User: A proline in one of the target's loops sits among several hydrophobic side chains of a 63-residue minibinder. The target is molybdenum cofactor guanylyltransferase from Lactobacillaceae.

Target sequence: MLGIVLAGGQSQRFGQDKARYQLANQPLNNVGLAVAKLQLLCEHVIVSANANNFSALAAQFASDQHVTVTRDQAPFVQQGPLSGIYAATCLSPELTDYLLLAVDYPLMTTTILTTLTTAANCYAATPTRDHYLVSHFQTSQAIVRDDLLLGDLRVSHFMTATCQAVPITFPASRALINLNKLEALTDVN

Starting binder sequence: MEEPTPEELSELAAILVWAVRRGIPIDMDEDIFAEVVEHETDPRKRAVLEEGLARHRRRNRRR

The predicted pose of the binder on its target:
Amino acid sequence: MLGIVLAGGQSQRFGQDKARYQLANQPLNNVGLAVAKLQLLCEHVIVSANANNFSALAAQFASDQHVTVTRDQAPFVQQGPLSGIYAATCLSPELTDYLLLAVDYPLMTTTILTTLTTAANCYAATPTRDHYLVSHFQTSQAIVRDDLLLGDLRVSHFMTATCQAVPITFPASRALINLNKLEALTDVN
Amino acid sequence: MEEPTPEELSELAAILVWAVRRGIPIDMDEDIFAEVVEHETDPRKRAVLEEGLARHRRRNRRR
């Protein structure tokens, strides 16, 4: 099972680089937290960066033999999270088992991630939301490429239609709150 | 600032043990790190965390 950290998001609203942003009371920046958690469960972790943060993230993990940093691979550049998944599959093109975590979930728990590993093709959910970027699925380079060529860039379509993934419902918690909302909740009022 | 919950302290411990064993630099509030150490009950994990906290304190004094 290979881990994928999605660190290449286009949202710059909350700092220049949310992957390298470090929340108060956290020991590492957001990408470091995601890598640590996935590496506890996976033999190898692929960090999918964007063009702006690739060099910095490559430097951050340069001495870690269990971490590979990649970026979007032509012709699928800047086409959302599916571009990042495709880039990871280019490193292991055959059908492979992946555990996916976006840096948007800095308080994600190893308990939730471990639970996702117990079912084939699943994603995390709460009663009110689906969290497709917190998921466990099998795919190949060719499968992801074919979805990208069809032009449906939605991760929800990739998860539910292509991977036939099913939700695992968890109680609402800070683990499943995205970075933007989490910062609002942790601000001093 | 809000204090970490017991569950959050357990998650921080797992990350800190992982980072200390790999020699990865840690940048966090020293008092929160100390709280993680006090919360950890597994003596093998606690020993790793105590070493990490001591390194963290030495690095902070040199700044």
């Amino acid at each position: 099972m290979l881990g994928i950290v999605l660190a290449g998001g286009q949202s710059q609203r909350f700092g220049q680089d949310k992957a390298r942003y470090q929340l108060a009371n956290q020991p590492l920046n957001n990408v470091g937290l995601a890598v640590a958690k996935l590496q506890l469960l996976c033999e190898h972790v692929i960090v999918s960066a964007n063009a702006n943060n690739f060099s910095a993230l490559a430097a951050q993990f340069a001495s870690d033999q269990h971490v590979t940093v990649t970026r979007d691979q032509a012709p699928f550049v800047q086409q959302g999270p599916l571009s990042g998944i495709y880039a990871a599959t280019c490193l292991s093109p055959e059908l492979t088992d992946y555990l996916l975590l976006a840096v948007d979930y800095p308080l994600m728990t190893t308990t939730i991630l471990t639970t996702l590993t117990t079912a084939a093709n699943c994603y995390a959910a709460t009663p009110t939301r689906d969290h497709y970027l917190v998921s466990h699925f099998q795919t190949s380079q060719a499968i992801v490429r074919d979805d990208l060529l069809l032009g449906d860039l939605r991760v929800s379509h990739f998860m539910t239609a292509t991977c036939q993934a099913v939700p695992i419902t968890f109680p609402a918690s800070r683990a499943l709150i995205n970075l933007n909302k989490l910062e609002a909740l942790t601000d001093v009022n | 600032m809000e204090e970490p919950t017991p569950e959050e302290l357990s998650e921080l411990a797992a990350i800190l043990v992982w980072a200390v064993r790999r020699g990865i630099p840690i940048d966090m509030d020293e008092d929160i790190f100390a709280e993680v150490v006090e919360h950890e009950t597994d003596p093998r994990k606690r020993a790793v965390l105590e070493e990490g906290l001591a390194r963290h304190r030495r690095r902070n004094r040199r700044r």

How do the two meet?

Advisor: The proline is target P27, contacted by binder L12, L16, I26 and M28. The binder's first helix also lies against the target helix bearing A36 and K37, while binder E11 hydrogen-bonds to target T110. All structures and binding changes here are computed, and none is confirmed by measurement. Each trial is compared with the reference, the best design so far.

User: Is I15V, in the binder's first helix, deleterious to binding?

Advisor: No, it is predicted to be advantageous, and V15 enters the reference. I15 packs against target L33 and K37, whereas V15 meets target P27, L28, A36 and K37. Valine is one carbon smaller, which may let the helix settle against both the target's loop and its helix.

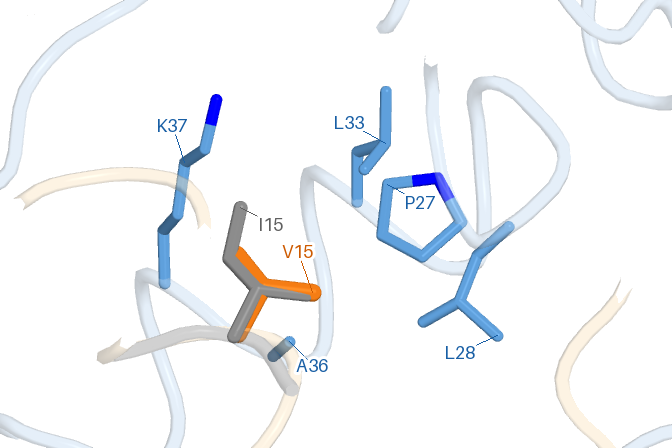
I15V beside target P27, L28, L33, A36 and K37, with the old side chain gray, the new one orange and target residues blue. Only one of the repeated predictions is pictured each time, with dashes for its possible hydrogen bonds; a bond that most other predictions lack is treated as absent in the text.

User: Characterise the outcome of A14L with V15I, neighbours in that helix.

Advisor: Impaired binding is predicted. Binder A14 only grazes target L40, while L14 reaches target T110. I15 keeps valine's partners, but binder W18 loses target L40. The extra bulk may shift the helix, though neither substitution is tested alone here.

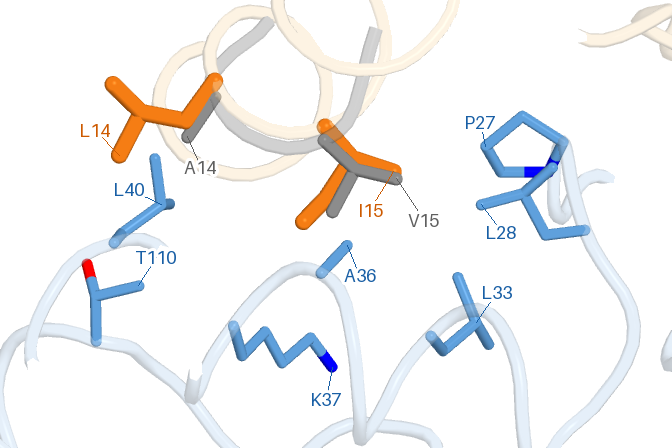
A14L and V15I near target P27, A36, K37, L40 and T110.

User: What would you expect E11L, also in the first helix, to do to binding strength?

Advisor: Probably weaken it greatly. Binder E11 rests against target T109 and T110, hydrogen-bonding to both the side chain and backbone of T110. With L11, the binder cannot be placed with confidence. Leucine's side chain forms no hydrogen bonds, so a polar anchor is presumably lost.

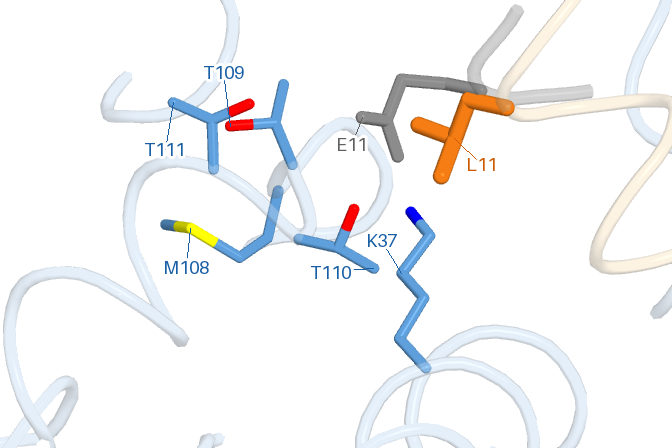
E11L near target M108, T109, T110 and T111.

User: Where does D27W, in the loop after that helix, stand relative to the reference?

Advisor: Behind it, in the prediction. Binder D27 hydrogen-bonds through its backbone to target Q22 and the backbone of target P27. W27 does the same, and its large ring finds no new partner. These contacts leave the decline unexplained.

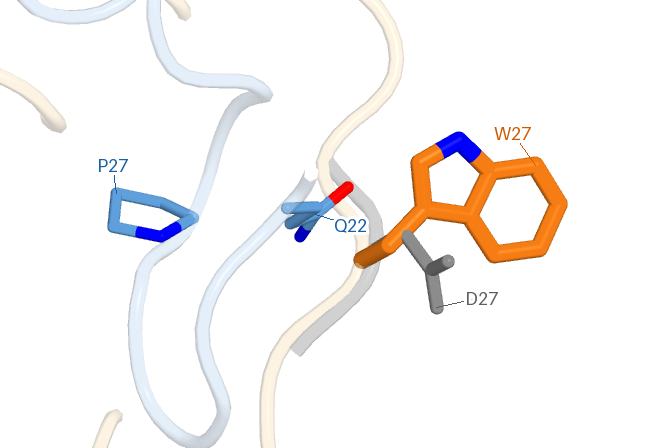
D27W beside target Q22 and P27.

User: Is V15I together with the loop substitution I26L deleterious?

Advisor: Yes, strongly so in the prediction. Binder I15 returns to target L33 and K37, giving up target P27, L28 and A36. Binder L26 touches target P27 just as I26 does. The visible loss is at position 15, but the altered branching at 26 may also contribute.

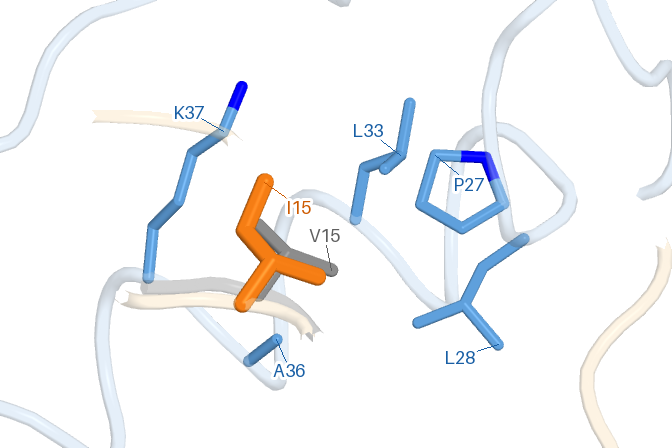
V15I among target P27, L28, L33, A36 and K37.

User: Characterise the outcome of R22N, in the first helix, with I32V, in the second.

Advisor: Binding is predicted to be severely impaired. In the reference, binder R22 forms a salt bridge with target D64. The shorter, uncharged N22 has no lasting partner. Binder V32 also only brushes target N25, where I32 packs against it. The lost charge pair is the likelier cause, although this trial cannot separate the two.

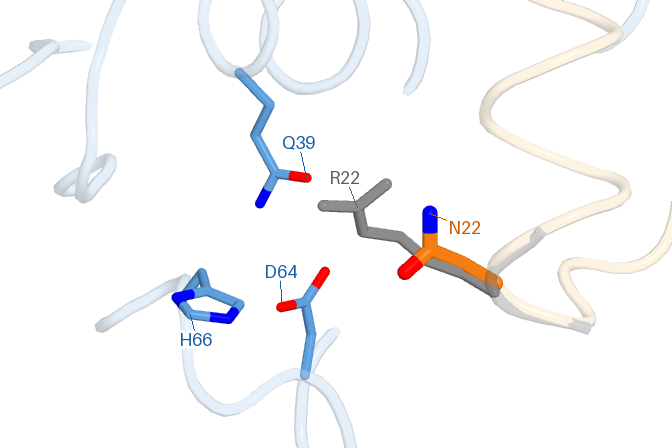
R22N near target Q39, D64 and H66.

User: What would you expect from I24M with M28L, both in the binder's loop?

Advisor: Probably stronger binding, and both join V15 in the reference. Binder I24 hardly reaches target L28, while the longer, flexible M24 packs against target F61. Binder M28 contacts only target P27, whereas binder L28 covers target N25, Q26 and P27. Binder A19 gains target L28, and binder I26 loses target P27. The loop appears to repack favorably, but the credit belongs to the pair.

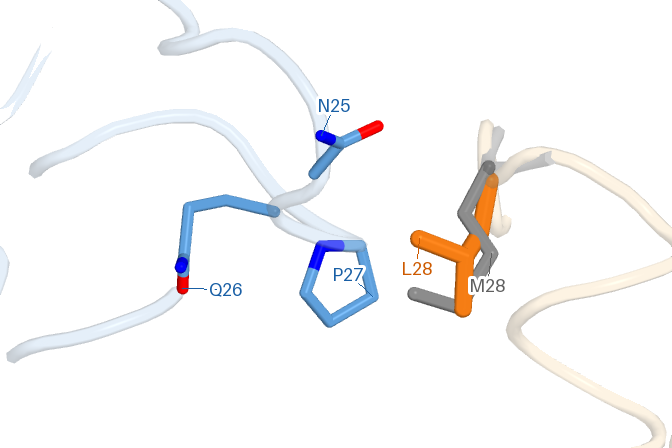
M28L against target N25, Q26 and P27.

User: Where does E11D with R61A, in the binder's third helix, stand?

Advisor: It is predicted to fall behind the reference. Binder position 61 has no stable target contact with either residue. D11 keeps the hydrogen bonds to target T110 and the contact with target T109, but stops packing on T110. Binder V15 also loses target L33, which it touches in the current reference. Aspartate may be too short here.

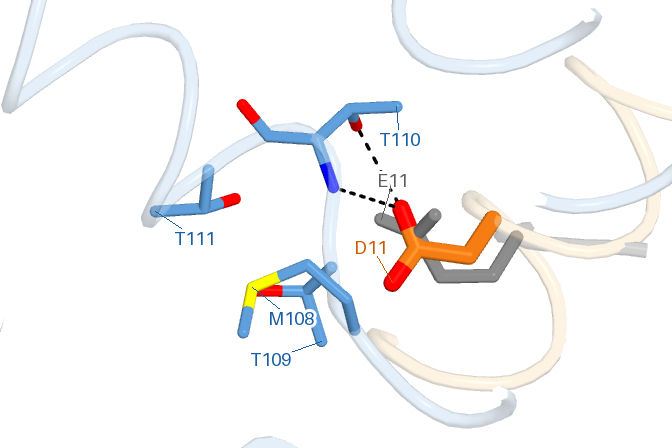
E11D beside target T109 and T110.

User: Is E11D deleterious by itself?

Advisor: Yes, according to the prediction, so R61A is not needed to explain the previous decline. Binder D11 again gives up packing on target T110, and binder V15 loses target L33. The bond to the T110 backbone disappears too, although it survives in the previous variant. The shared losses suggest that glutamate's length matters as well as its charge.

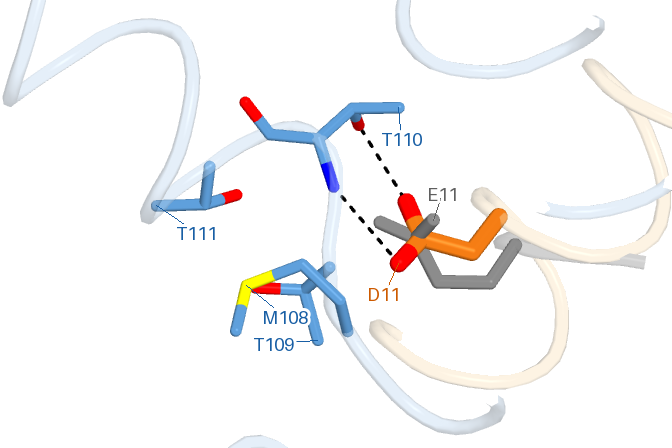
E11D alone, with target M108, T109, T110 and T111.

User: Characterise the outcome of E3R, near the binder's N-terminus, with D29P, in its loop.

Advisor: Predicted binding is essentially unchanged, so the reference stays. Binder position 3 makes no consistent contact with either charge. Binder P29 touches target N25, which D29 does not, but the added contact brings no evident benefit.

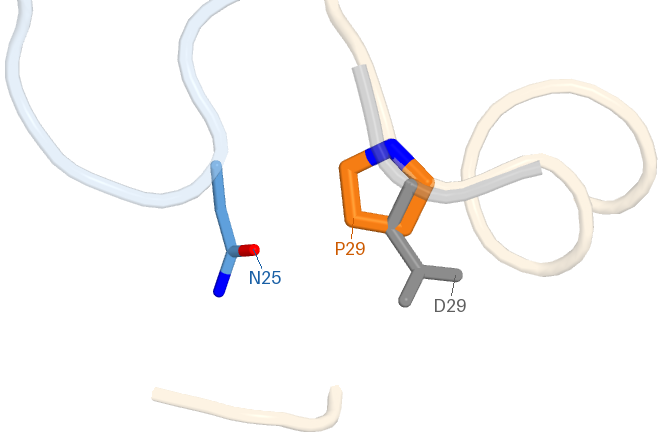
D29P beside target N25.

User: What would you expect from E11D with A14L?

Advisor: Probably much weaker binding. Binder D11 hydrogen-bonds to target T110 without glutamate's packing there, and binder V15 loses target L33. Binder L14 presses on target L40 and T110, where alanine barely reaches L40. Since the drop exceeds that of E11D alone, leucine seems to add a penalty in this setting, perhaps by crowding the anchor at T110.

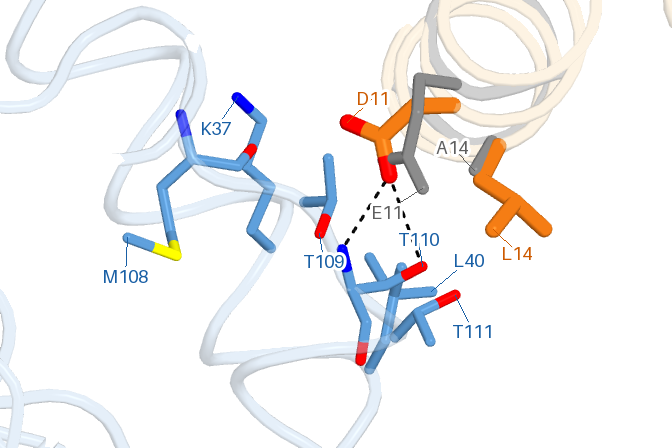
E11D and A14L near target K37, L40, T109 and T110.

User: Where does W18F with A19Q, both in the first helix, stand?

Advisor: Far behind the reference, by prediction. Binder W18 spreads over target L28, V35, A36 and Q39, and binder A19 sits against target L28. The variant yields no reliable bound arrangement. Phenylalanine may cover too little of this surface, or glutamine may be too large and polar beside the leucine. Either or both could be responsible.

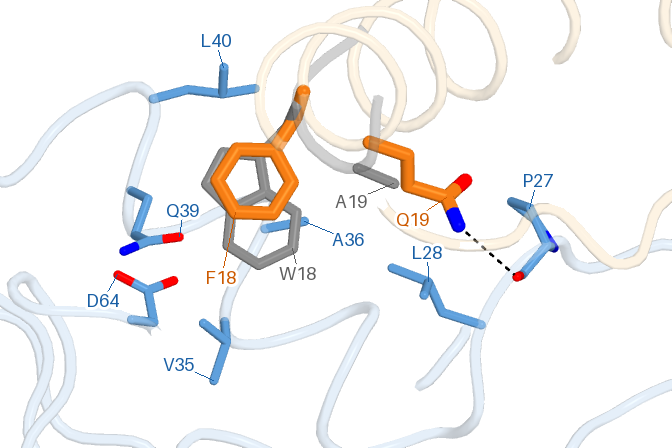
W18F and A19Q near target L28, V35, A36 and Q39.

User: Is L16I, in the first helix, with L28M, in the binder's loop, deleterious?

Advisor: No, it is predicted to be neutral and is not carried forward. Binder I16 keeps leucine's contact with target P27. Binder M28 retains P27 but loses target N25 and Q26. Binder I26 regains target P27, while binder V15 loses target L33 and binder W18 loses target L28. Tolerance of this reversal hints that M24 matters more in the earlier gain, though L16I complicates the comparison.

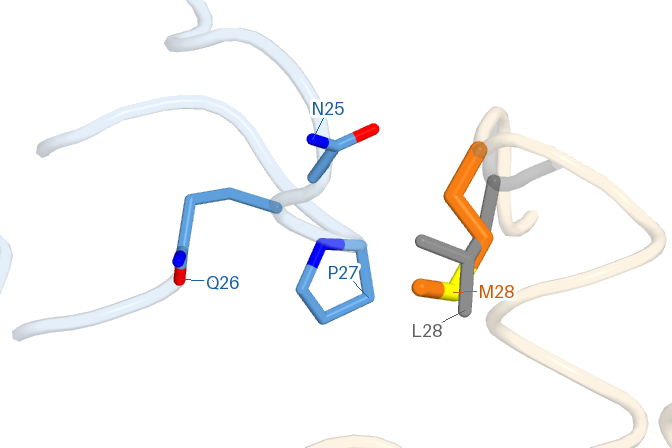
L28M beside target N25, Q26 and P27.

User: Characterise the outcome of I32V alone.

Advisor: Binding is computed to be about the same, and I32 stays. The smaller binder V32 largely withdraws from target N25 at no clear cost. That points to R22N as the main source of the earlier large drop, although the reference has since changed.

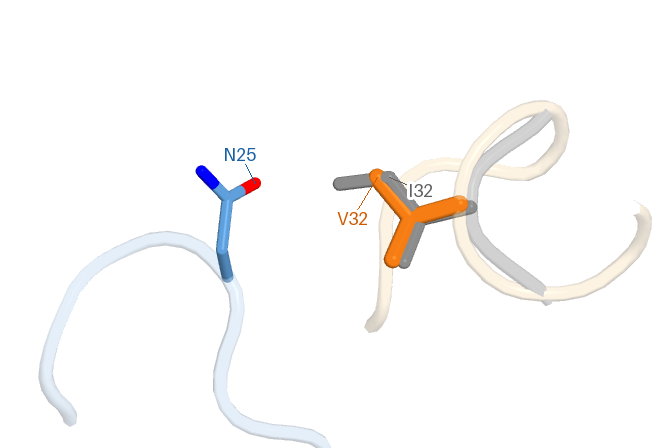
I32V beside target N25.

User: What would you expect E38A, in the binder's second helix, to do?

Advisor: Probably nothing, so the reference is kept. Neither glutamate nor alanine makes a sustained target contact at this position, so removing the charge leaves no partner stranded.

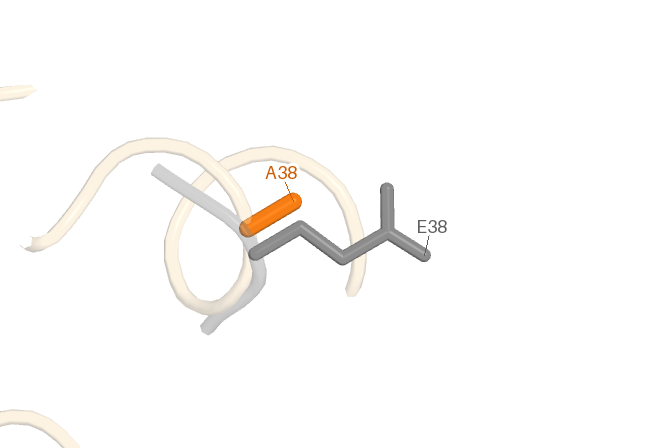
E38A, with no target residue close enough to be drawn.

User: Where does L12M, in the first helix, with I32V stand?

Advisor: Behind the reference, as modelled. Binder L12 packs against target P27, while M12 only skims target N25 and P27. Binder V32 again loosens from N25, and binder V15 loses target L33. Because I32V alone is neutral, L12M is the likely cause. Leucine's branched end may fit the proline ring better than methionine's flexible chain.

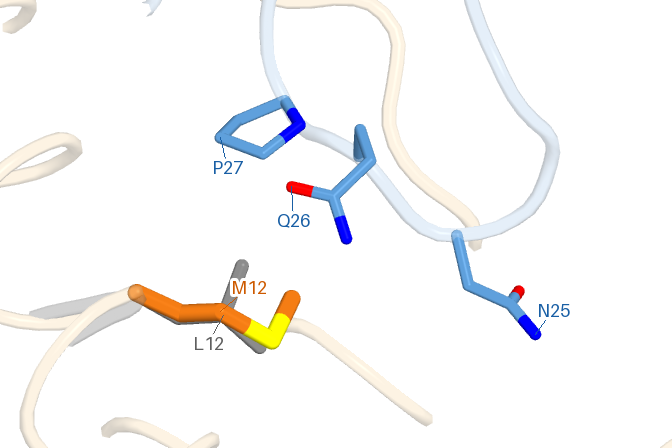
L12M beside target N25, Q26 and P27.

User: Is L12Q deleterious?

Advisor: Yes, that is the prediction. Binder Q12 trades leucine's packing on target P27 for a hydrogen bond to the backbone of target N25, and binder V15 again loses target L33. As with methionine, the proline loses close cover, and the new bond apparently does not compensate.

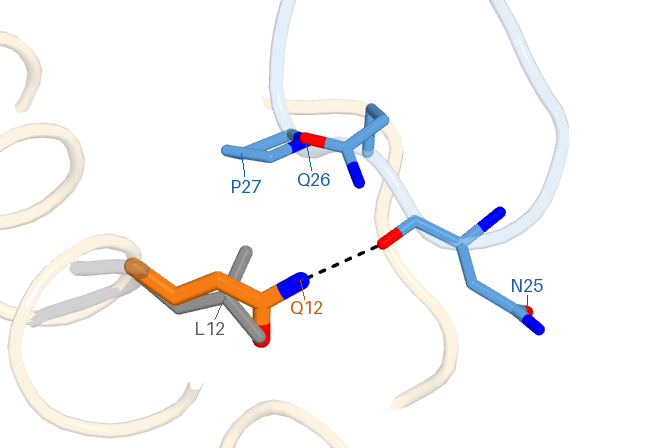
L12Q near target N25, Q26 and P27.

User: Characterise the outcome of E2D, at the binder's N-terminal end.

Advisor: No real change in binding is predicted, and E2 remains. Binder E2 only grazes target D187, and the shorter D2 has no persistent contact. A glancing approach between like charges probably offers little to lose.

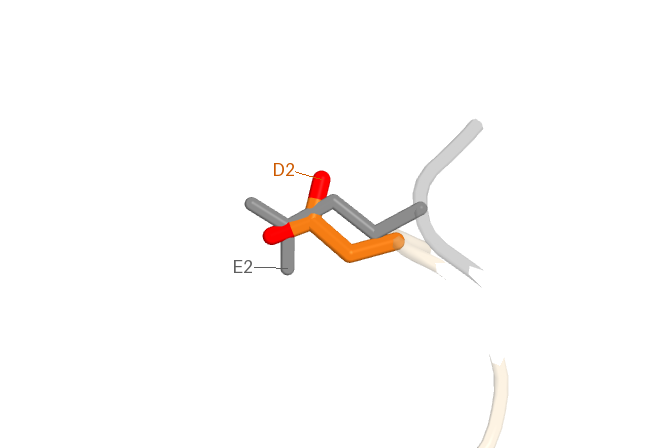
E2D, with no target residue near enough to be shown.

User: Which design is best overall, and what does this target want from a binder?

Advisor: The best carries I15V, I24M and M28L. It has a confidently modelled interface and is predicted to bind better than the start.

Final sequence: MEEPTPEELSELAAVLVWAVRRGMPIDLDEDIFAEVVEHETDPRKRAVLEEGLARHRRRNRRR

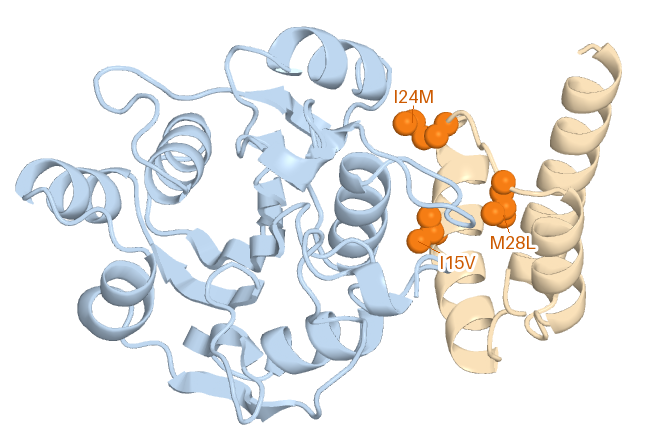
The whole final complex, with the target pale blue, the binder pale orange and side chains that differ from the start as orange spheres.

The predictions favor a closely fitted hydrophobic centre around target P27 and L28. On the binder, that means leucine at 12 against the proline and valine at 15 between the target's loop and helix. Binder W18 and the small A19, tested only together, are best kept against target L28 and the helix beside it. In the binder's loop, M24 reaching target F61 is favored together with L28, though methionine at 28 is tolerated alongside I16.

Around that centre, the predictions favor long, charged side chains: binder E11 for hydrogen bonds and packing at target T110, and binder R22 for the salt bridge to target D64. Binder E8 also pairs with target R174, but is never varied. The substitutions tried at binder positions 2, 3, 29, 32 and 38 make little difference.

The predictions argue against shortening E11 or making it hydrophobic, replacing L12 with methionine or glutamine, and putting tryptophan at binder position 27. On the evidence of paired substitutions, they also disfavor extra bulk at binder positions 14 and 15 and removal of the arginine at 22.